# Designing an antibody against a HigA antidote protein

How do you grip a protein surface where oily and charged groups sit side by side? This site on the HigA family addiction module antidote protein from Acetobacteraceae mixes leucines and aromatic rings with acids, arginines and backbone carbonyls. A binder has to cover the nonpolar parts without stranding the polar ones.

Target sequence: MTKPRIRTHPGEVLLEEFMRPLALSANALARDLAVPPNRITAIINPVAPRSITPDTALRLSRYFGTTPEFWMNLQAAHDLSKAQAESAERIAAEVQPRAA

Starting antibody Fv: VH: EVQLVESGAEVKKPGASVKVSCKASGYGSSRAIIHWVRQAPGQRLEWMGWIMMRYGGRKYSQKFQDRVTITRDTSASTAYMELSSLRSEDTAIYYCARAKRDDSDSSYRYLFAALDYWGQGTLVTVSS VL: QSALTQPASVSGSPGQSITISCTGTSSNIGYSDYVSWFQQHPGKAPKLMLYDVSKRPSGVSSRFSGSKSGNTASLTISGLQAEDEADYYCSSLARTGTVVFGGGTKLTVL

Predicted complex (target, then binder):
């Protein structure tokens, strides 16, 4: 049995590759994005991270100079890989391909 | 080893643009954070901006943000700095520099204020 | 925004100790310990001498030391030598994610 591969949550990328190297706290980033601090802390939570929404992706992209798609694609890749790891076998049993 | 090689010297007229390249090679170059720093003759160092080679995140100095564009080509491990609407006071040596990696951290994060590798510098002369 | 403030020049005799100050604000020097020092000899690219206030890269002499108090960082060079004659710049990571350099200090060894 191959191990399921869950792609990195965008919150980990935000924390480890952007915030920590720039000495940005969750409070400081939230202030600069004009959002409540708990939005940032929820996204970077290592145990149960919240999804990056389109609103947050737009704010992050303007702030850091990425595209908004950068953040949304990371979120989608994470979510899909997690669903595959957790549910792919059950879905394959429940749903058959449409016959040509 | 780690190397940063910049493009050759340029002579430009006022109002033109210049684009300087910085090819990063060696370990960690695909994940590097490249800064651009200029120095006019006899003057202090001026920070212009940085770019993350892997993620494309970037920041500009407030002084330059309306005229500078920093980009990268990940397949070539090359960063670019383009300065538009050139004036005679833009005559300077333009350096690229790499942020130091935190060797004591298992994450191997880059340290943004510590620039341990520098390109050779590109002289841009703006004259009529 | 504003350059970090350094003295324009300092001088010392061989064997002495000298200190170069670098003063910023609570938004840069006072915000984080991401403070570095660079040495630049004429016609050459800058060289990193200290980072994170006081850490030395491999190959940098222990004669170079650093400290920080409030909004002011300091570079101290002990046992001054002729080759220490150069320009010295401090830098800091600002709260905004940008980098600020000091105006530079010319060190003369007499």

Every structure and binding effect described here is computed, not measured. Numbering runs sequentially along each chain rather than following an antibody scheme. Antibody residues are marked VH or VL, and unmarked residues belong to the target. Each trial is compared with the current lead, which at first is the starting design.

## Trial 1: VH Tyr55Phe and VL Thr96Tyr

VH Tyr55 rests against Val13, Glu17, Phe18 and Phe70, while VL Thr96 grazes Tyr63. What happens when one loses its hydroxyl and the other gains a ring?

Result: Predicted affinity increases, and this becomes the current lead. VH Phe55 stays against Glu17, Phe18 and Phe70, and VL Tyr96 lies against Asp32. Phenylalanine may suit the largely oily patch, or the added ring may cover useful surface; the pair cannot be separated.

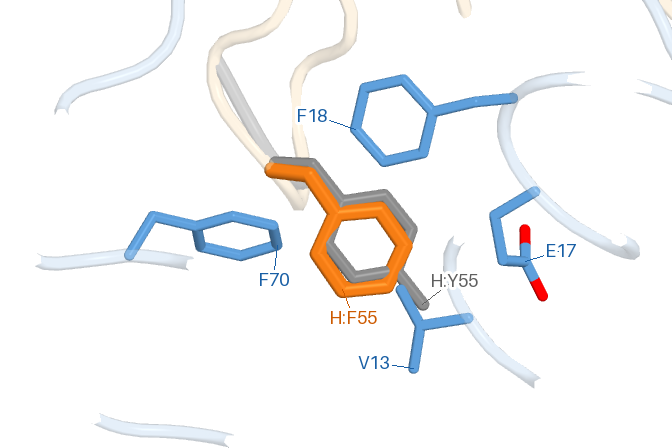
VH Tyr55Phe beside Val13, Glu17, Phe18 and Phe70, with the old side chain gray, the new one orange and the target's residues blue. Each close-up shows one of several predicted models, with close polar atoms joined by dashes; a bond that most other predictions lack is treated as absent in the text.

## Trial 2: VH Tyr108Asn

VH Tyr108, in CDR-H3, leans on Arg20. How does a small amide compare?

Result: Predicted affinity is essentially unchanged, and the current lead stays. VH Asn108 makes no lasting contact, so the ring's touch on Arg20 seems dispensable.

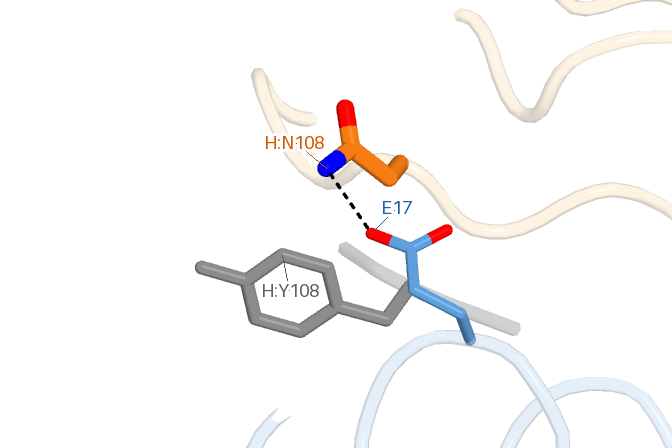
VH Tyr108Asn near Glu17, with the old binder overlaid on the new pose.

## Trial 3: VL Gly97Val

VL Gly97, in CDR-L3, only brushes Leu22. What does a branched side chain do here?

Result: The swap is favored by the calculation and joins the current lead. VL Val97 nestles against Leu22, Leu24 and Tyr63, probably filling a hydrophobic space that glycine leaves empty. Elsewhere, VH Arg54 gains a salt bridge to Glu17 and VH Met52 reaches Leu22, while VL Tyr31 gives up its hydrogen bonds to the target's backbone.

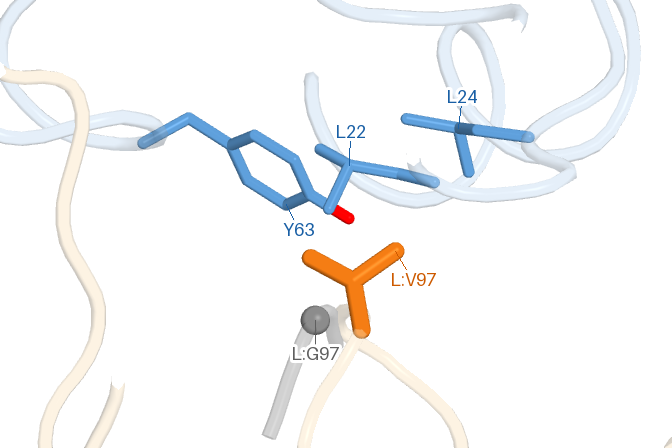
VL Gly97Val with Leu22, Leu24 and Tyr63.

## Trial 4: VH Asp116Glu

VH Asp116 has no stable contact with the target. Does a longer acid matter?

Result: The calculation is indifferent, so the swap is set aside. VH Glu116 keeps the charge and likewise stays out of contact.

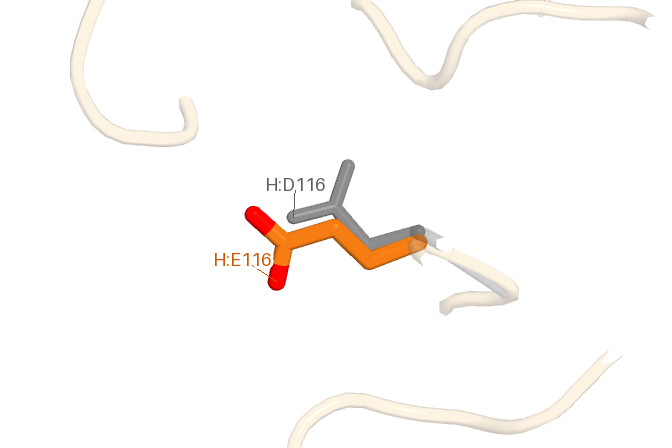
VH Asp116Glu, with no target residue close enough to draw.

## Trial 5: VH Arg58Tyr, VL Tyr31Phe and VL Tyr96Phe

VH Arg58 forms a backbone-to-backbone hydrogen bond with Phe64, VL Tyr31 grazes Ala28, and VL Tyr96 lies against Asp32. How does a ring in place of the arginine, with both hydroxyls removed, play out?

Result: The trio is predicted to diminish binding sharply and is dropped. The backbone bond survives, VH Tyr58 adds contact with Gly65, and VL Phe96 still meets Asp32. However, VH Lys59 no longer rests on Tyr63, nor VH Arg54 on Glu17. No single swap can be blamed.

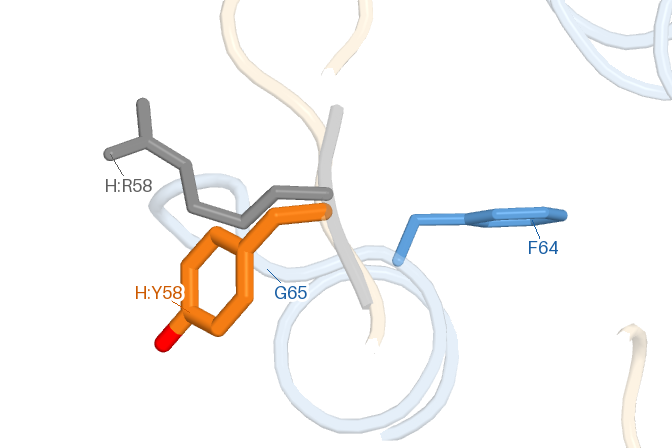
VH Arg58Tyr beside Phe64 and Gly65.

## Trial 6: VL Tyr31Leu and VL Arg95Trp

VL Tyr31 skims Ala28. VL Arg95 forms a salt bridge with Asp32 while lying against the like-charged Arg31. What if both become hydrophobic?

Result: This design is far inferior by the score and is discarded. The model cannot place it reliably on the target. Tryptophan would remove the repulsion but also the salt bridge, a plausible cost, though the leucine may contribute.

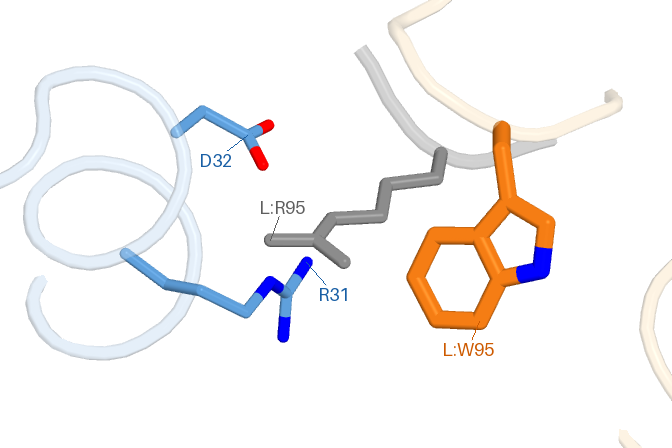
VL Arg95Trp with the target's Arg31 and Asp32.

## Trial 7: VH Gly57Leu and VH Tyr108Leu

VH Gly57 lightly touches Phe18, Phe64 and Thr66, and VH Tyr108 now brushes Pro21. How do leucines fare in these spots?

Result: Predicted affinity decreases steeply, leaving the current lead in place. No dependable pose emerges. Since VH position 108 tolerates asparagine, suspicion falls on crowding at VH position 57.

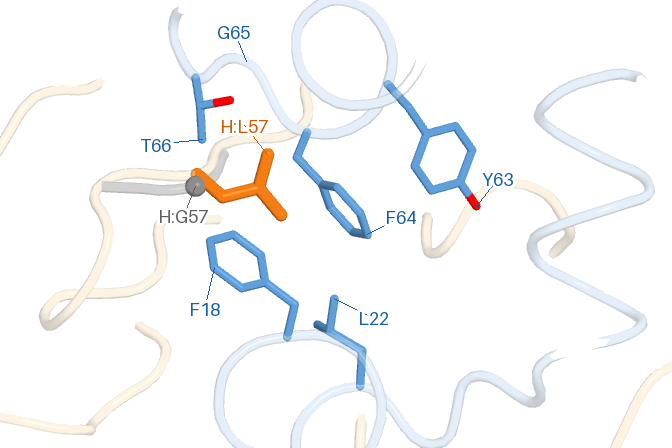
VH Gly57Leu overlaid on the earlier pose, among Phe18, Leu22 and Tyr63 through Thr66.

## Trial 8: VH Lys59Ile

VH Lys59 lies along Tyr63 and hydrogen-bonds to its backbone. What does a purely nonpolar side chain do instead?

Result: The swap is strongly disfavored by the calculation and is not kept. VH Ile59 hardly reaches Tyr63, and the hydrogen bond is gone. Lysine probably fits because it offers both a long hydrocarbon stem for the ring and an amine for the backbone carbonyl.

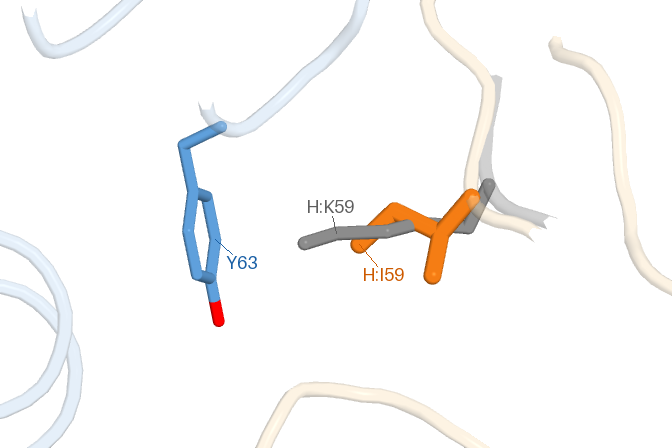
VH Lys59Ile next to Tyr63.

## Trial 9: VH Ile33Phe and VL Tyr34Leu

VH Ile33 grazes Pro21 and Leu22, and VL Tyr34 sits against Ala23. What comes of adding a ring at one and removing it at the other?

Result: The two designs are about level by the score, so the current lead stands. VH Phe33 presses on Pro21 and Leu22, and VL Leu34 holds on to Ala23. VH Met52 loses Leu22, however, so gains and losses may cancel.

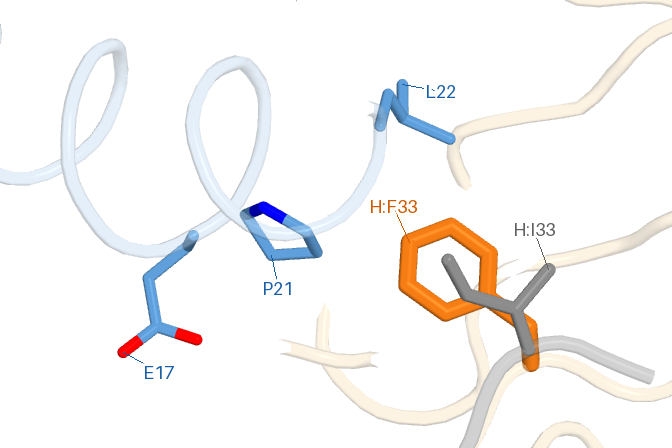
VH Ile33Phe with Glu17, Pro21 and Leu22.

## Trial 10: VH Arg58Thr and VL Tyr31Val

VH Arg58 bonds to Phe64 through its backbone, and VL Tyr31 just reaches Ala28. How do short, branched replacements compare?

Result: The pair is expected to hurt badly and is rejected. VH Thr58 preserves the backbone bond, while VL Val31 has no consistent contact. Packing is also lost at Leu22, Glu17 and Arg31, hinting at a wider loosening that either swap could cause.

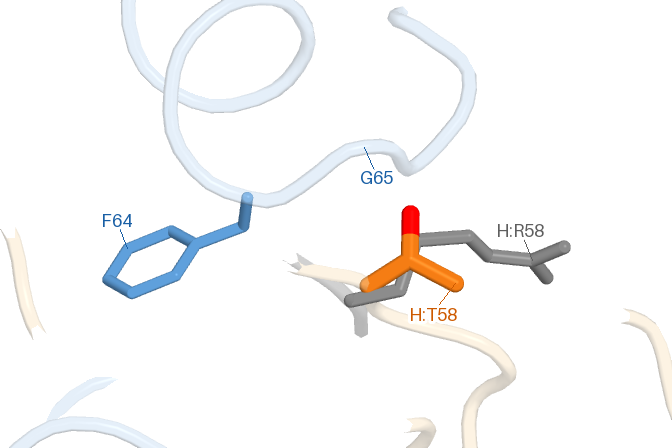
VH Arg58Thr beside Phe64 and Gly65.

## Trial 11: VH Tyr108Gly and VH Arg109Ser

VH Tyr108 skims Pro21, and VH Arg109 skims Arg20 and Ala23. What if both shrink?

Result: Predicted binding hardly moves, and the current lead is retained. Neither new residue stays in touch with the target, suggesting that this stretch of CDR-H3 contributes little.

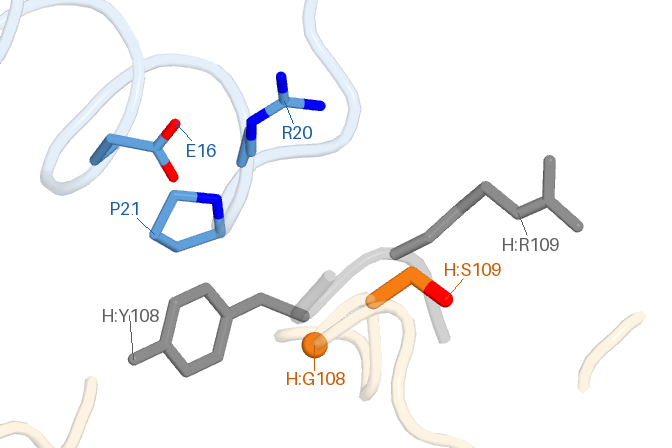
VH Tyr108Gly and VH Arg109Ser near Glu16, Arg20 and Pro21.

## Trial 12: VH Lys59Asn and VL Arg95Gln

VH Lys59 engages Tyr63, and VL Arg95 pairs with Asp32 beside Arg31. What do neutral amides do in their place?

Result: The calculation heavily disfavors the pair, which is dropped. The binding pose is too uncertain to read. Asparagine is probably too short to replace the lysine, and glutamine cannot form a salt bridge, but their shares of the loss are unknown.

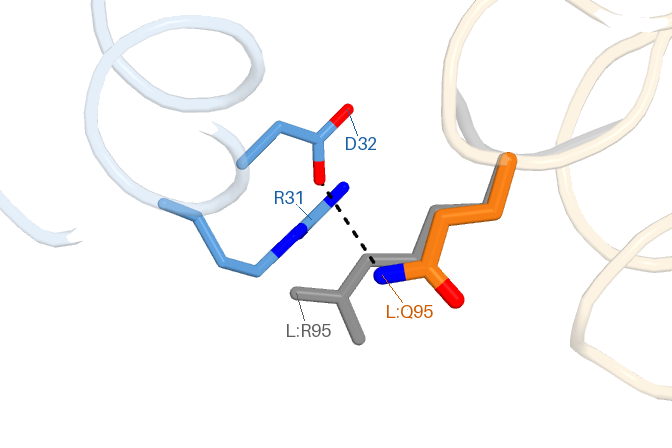
VL Arg95Gln with the target's Arg31 and Asp32.

## Trial 13: VH Arg109Ser, VH Asp116Glu and VL Leu93Lys

VH Arg109 brushes Arg20 and Ala23, while VH Asp116 and VL Leu93 have no regular contact in the current lead. What do these swaps do together?

Result: They are predicted to boost binding, and all three enter the current lead. VL Lys93 hydrogen-bonds to the backbone of Leu22 and Ala23, where a helix gives way to a loop and free carbonyls can accept an amine. The VH swaps make no steady contact and appeared in neutral trials earlier. That makes the lysine the likeliest source, although it is never tested alone.

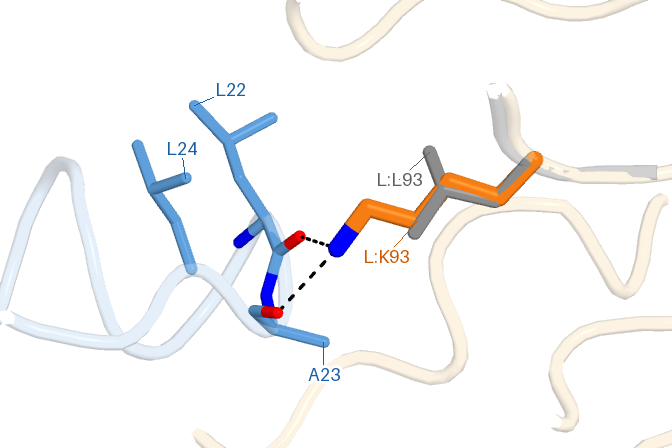
VL Leu93Lys with Leu22, Ala23 and Leu24.

## Trial 14: VH Arg58Ile, VH Tyr108Phe and VL Tyr31Trp

VH Arg58 has its backbone bond to Phe64, VH Tyr108 grazes Arg20 and Pro21, and VL Tyr31 grazes Ala28 and Arg31. How does a more hydrophobic set perform?

Result: Predicted affinity decreases greatly, and the set is discarded. There is no trustworthy pose to explain why. As in trials 5 and 10, VH Arg58 and VL Tyr31 change together, so their roles remain entangled.

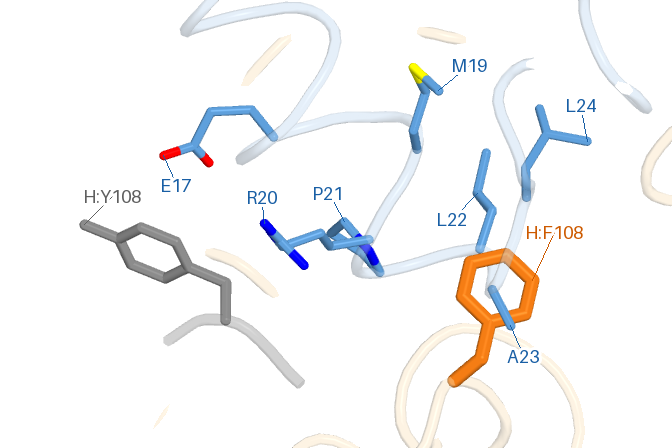
VH Tyr108Phe overlaid on the earlier pose, near Glu17 and Met19 through Leu24.

## Trial 15: VH Trp50Tyr and VH Tyr110Phe

VH Trp50 rests on Leu22, and VH Tyr110 has no persistent contact. Does the choice of aromatic ring matter?

Result: The variant is much inferior by the score and is not carried forward. It docks differently, with VH Tyr50 hydrogen-bonding to Glu17 and touching Pro21, and VH Phe110 meeting Phe70. Tryptophan's broad face on Leu22 may help anchor the original pose, though this trial does not isolate it.

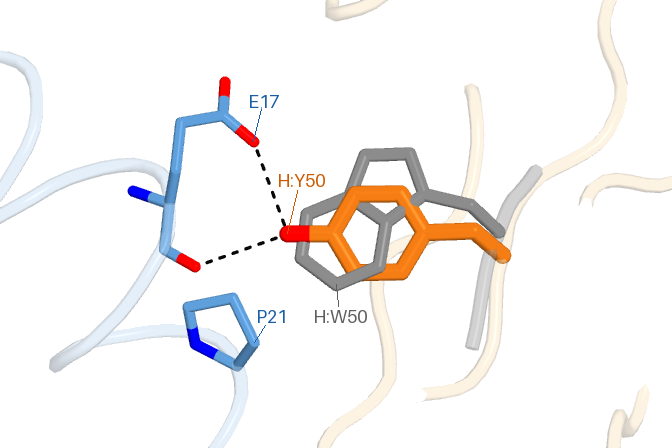
VH Trp50Tyr with Glu17 and Pro21, the old binder overlaid on the new pose.

## Trial 16: VH Gly57Met

VH Gly57 sits in light contact with Phe18, Phe64 and Thr66. What does a long, flexible side chain do there?

Result: It is expected to hurt considerably, so glycine stays. VH Met57 reaches Leu22 and Phe64, but VH Arg58 loses its backbone bond to Phe64 and VH Phe55 slips off Val13. Added bulk probably displaces CDR-H2, which would also fit the leucine in trial 7.

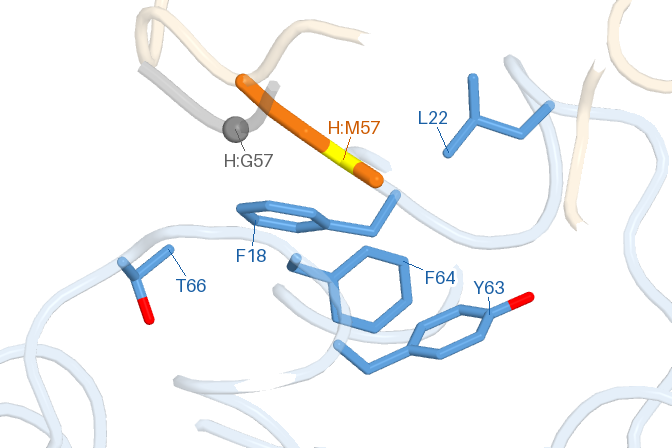
VH Gly57Met among Phe18, Leu22, Tyr63, Phe64 and Thr66.

## Trial 17: VH Gly56Leu, VH Lys59Leu and VH Phe112Tyr

VH Gly56 brushes Gly65, VH Lys59 holds Tyr63, and VH Phe112 leans on Leu22. What follows from two leucines and an added hydroxyl?

Result: The combination is predicted to diminish binding severely and is rejected. The model finds no convincing placement. Losing the lysine's amine fits trial 8, but the other swaps could also be costly.

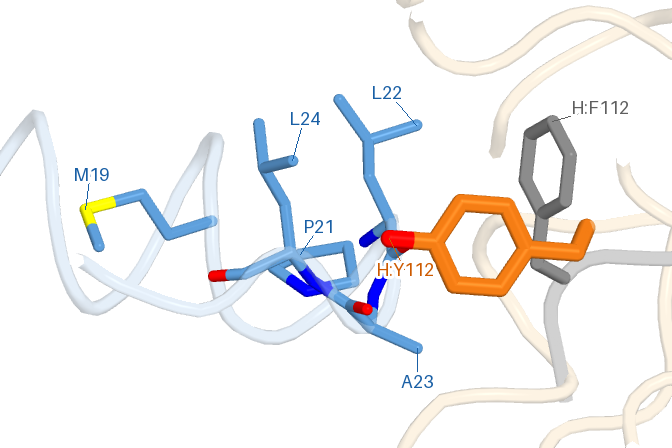
VH Phe112Tyr overlaid on the earlier pose, near Met19 and Pro21 through Leu24.

## The final design

The best design comes from trial 13. It carries VH Tyr55Phe, Arg109Ser and Asp116Glu, plus VL Leu93Lys, Thr96Tyr and Gly97Val. It is far superior to the start by the score, and its interface is modelled with confidence.

Final sequence: VH: EVQLVESGAEVKKPGASVKVSCKASGYGSSRAIIHWVRQAPGQRLEWMGWIMMRFGGRKYSQKFQDRVTITRDTSASTAYMELSSLRSEDTAIYYCARAKRDDSDSSYSYLFAALEYWGQGTLVTVSS VL: QSALTQPASVSGSPGQSITISCTGTSSNIGYSDYVSWFQQHPGKAPKLMLYDVSKRPSGVSSRFSGSKSGNTASLTISGLQAEDEADYYCSSKARYVTVVFGGGTKLTVL

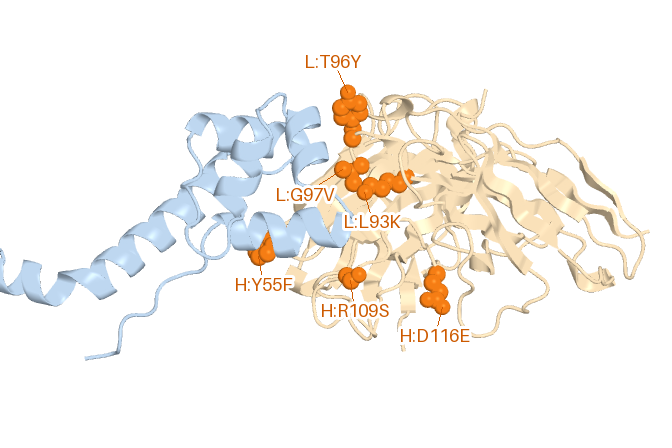
The final complex, with the target pale blue, the binder pale orange and side chains that differ from the start as orange spheres.

## What this target wants

The predictions favor a hydrophobic center around Leu22, covered by VH Trp50, Met52 and Phe112 and by VL Val97, a small branched residue that also reaches Leu24 and Tyr63. Next to it, the ring of VH Phe55 covers Val13, Phe18 and Phe70.

Around that center, they favor long, positively charged side chains. VH Lys59 and VL Lys93 donate hydrogen bonds to the target's backbone, VH Arg31 and Arg54 pair with Glu17, and VL Arg95 pairs with Asp32, with VL Tyr96 alongside.

The calculations argue against bulk at VH Gly57, which appears to disturb the neighboring backbone bond to Phe64, and against shortening or neutralizing VH Lys59. VH Trp50, VH Arg58, VL Tyr31 and VL Arg95 are best left alone too, although that evidence comes only from combined swaps. VH positions 108, 109 and 116 appear the most forgiving.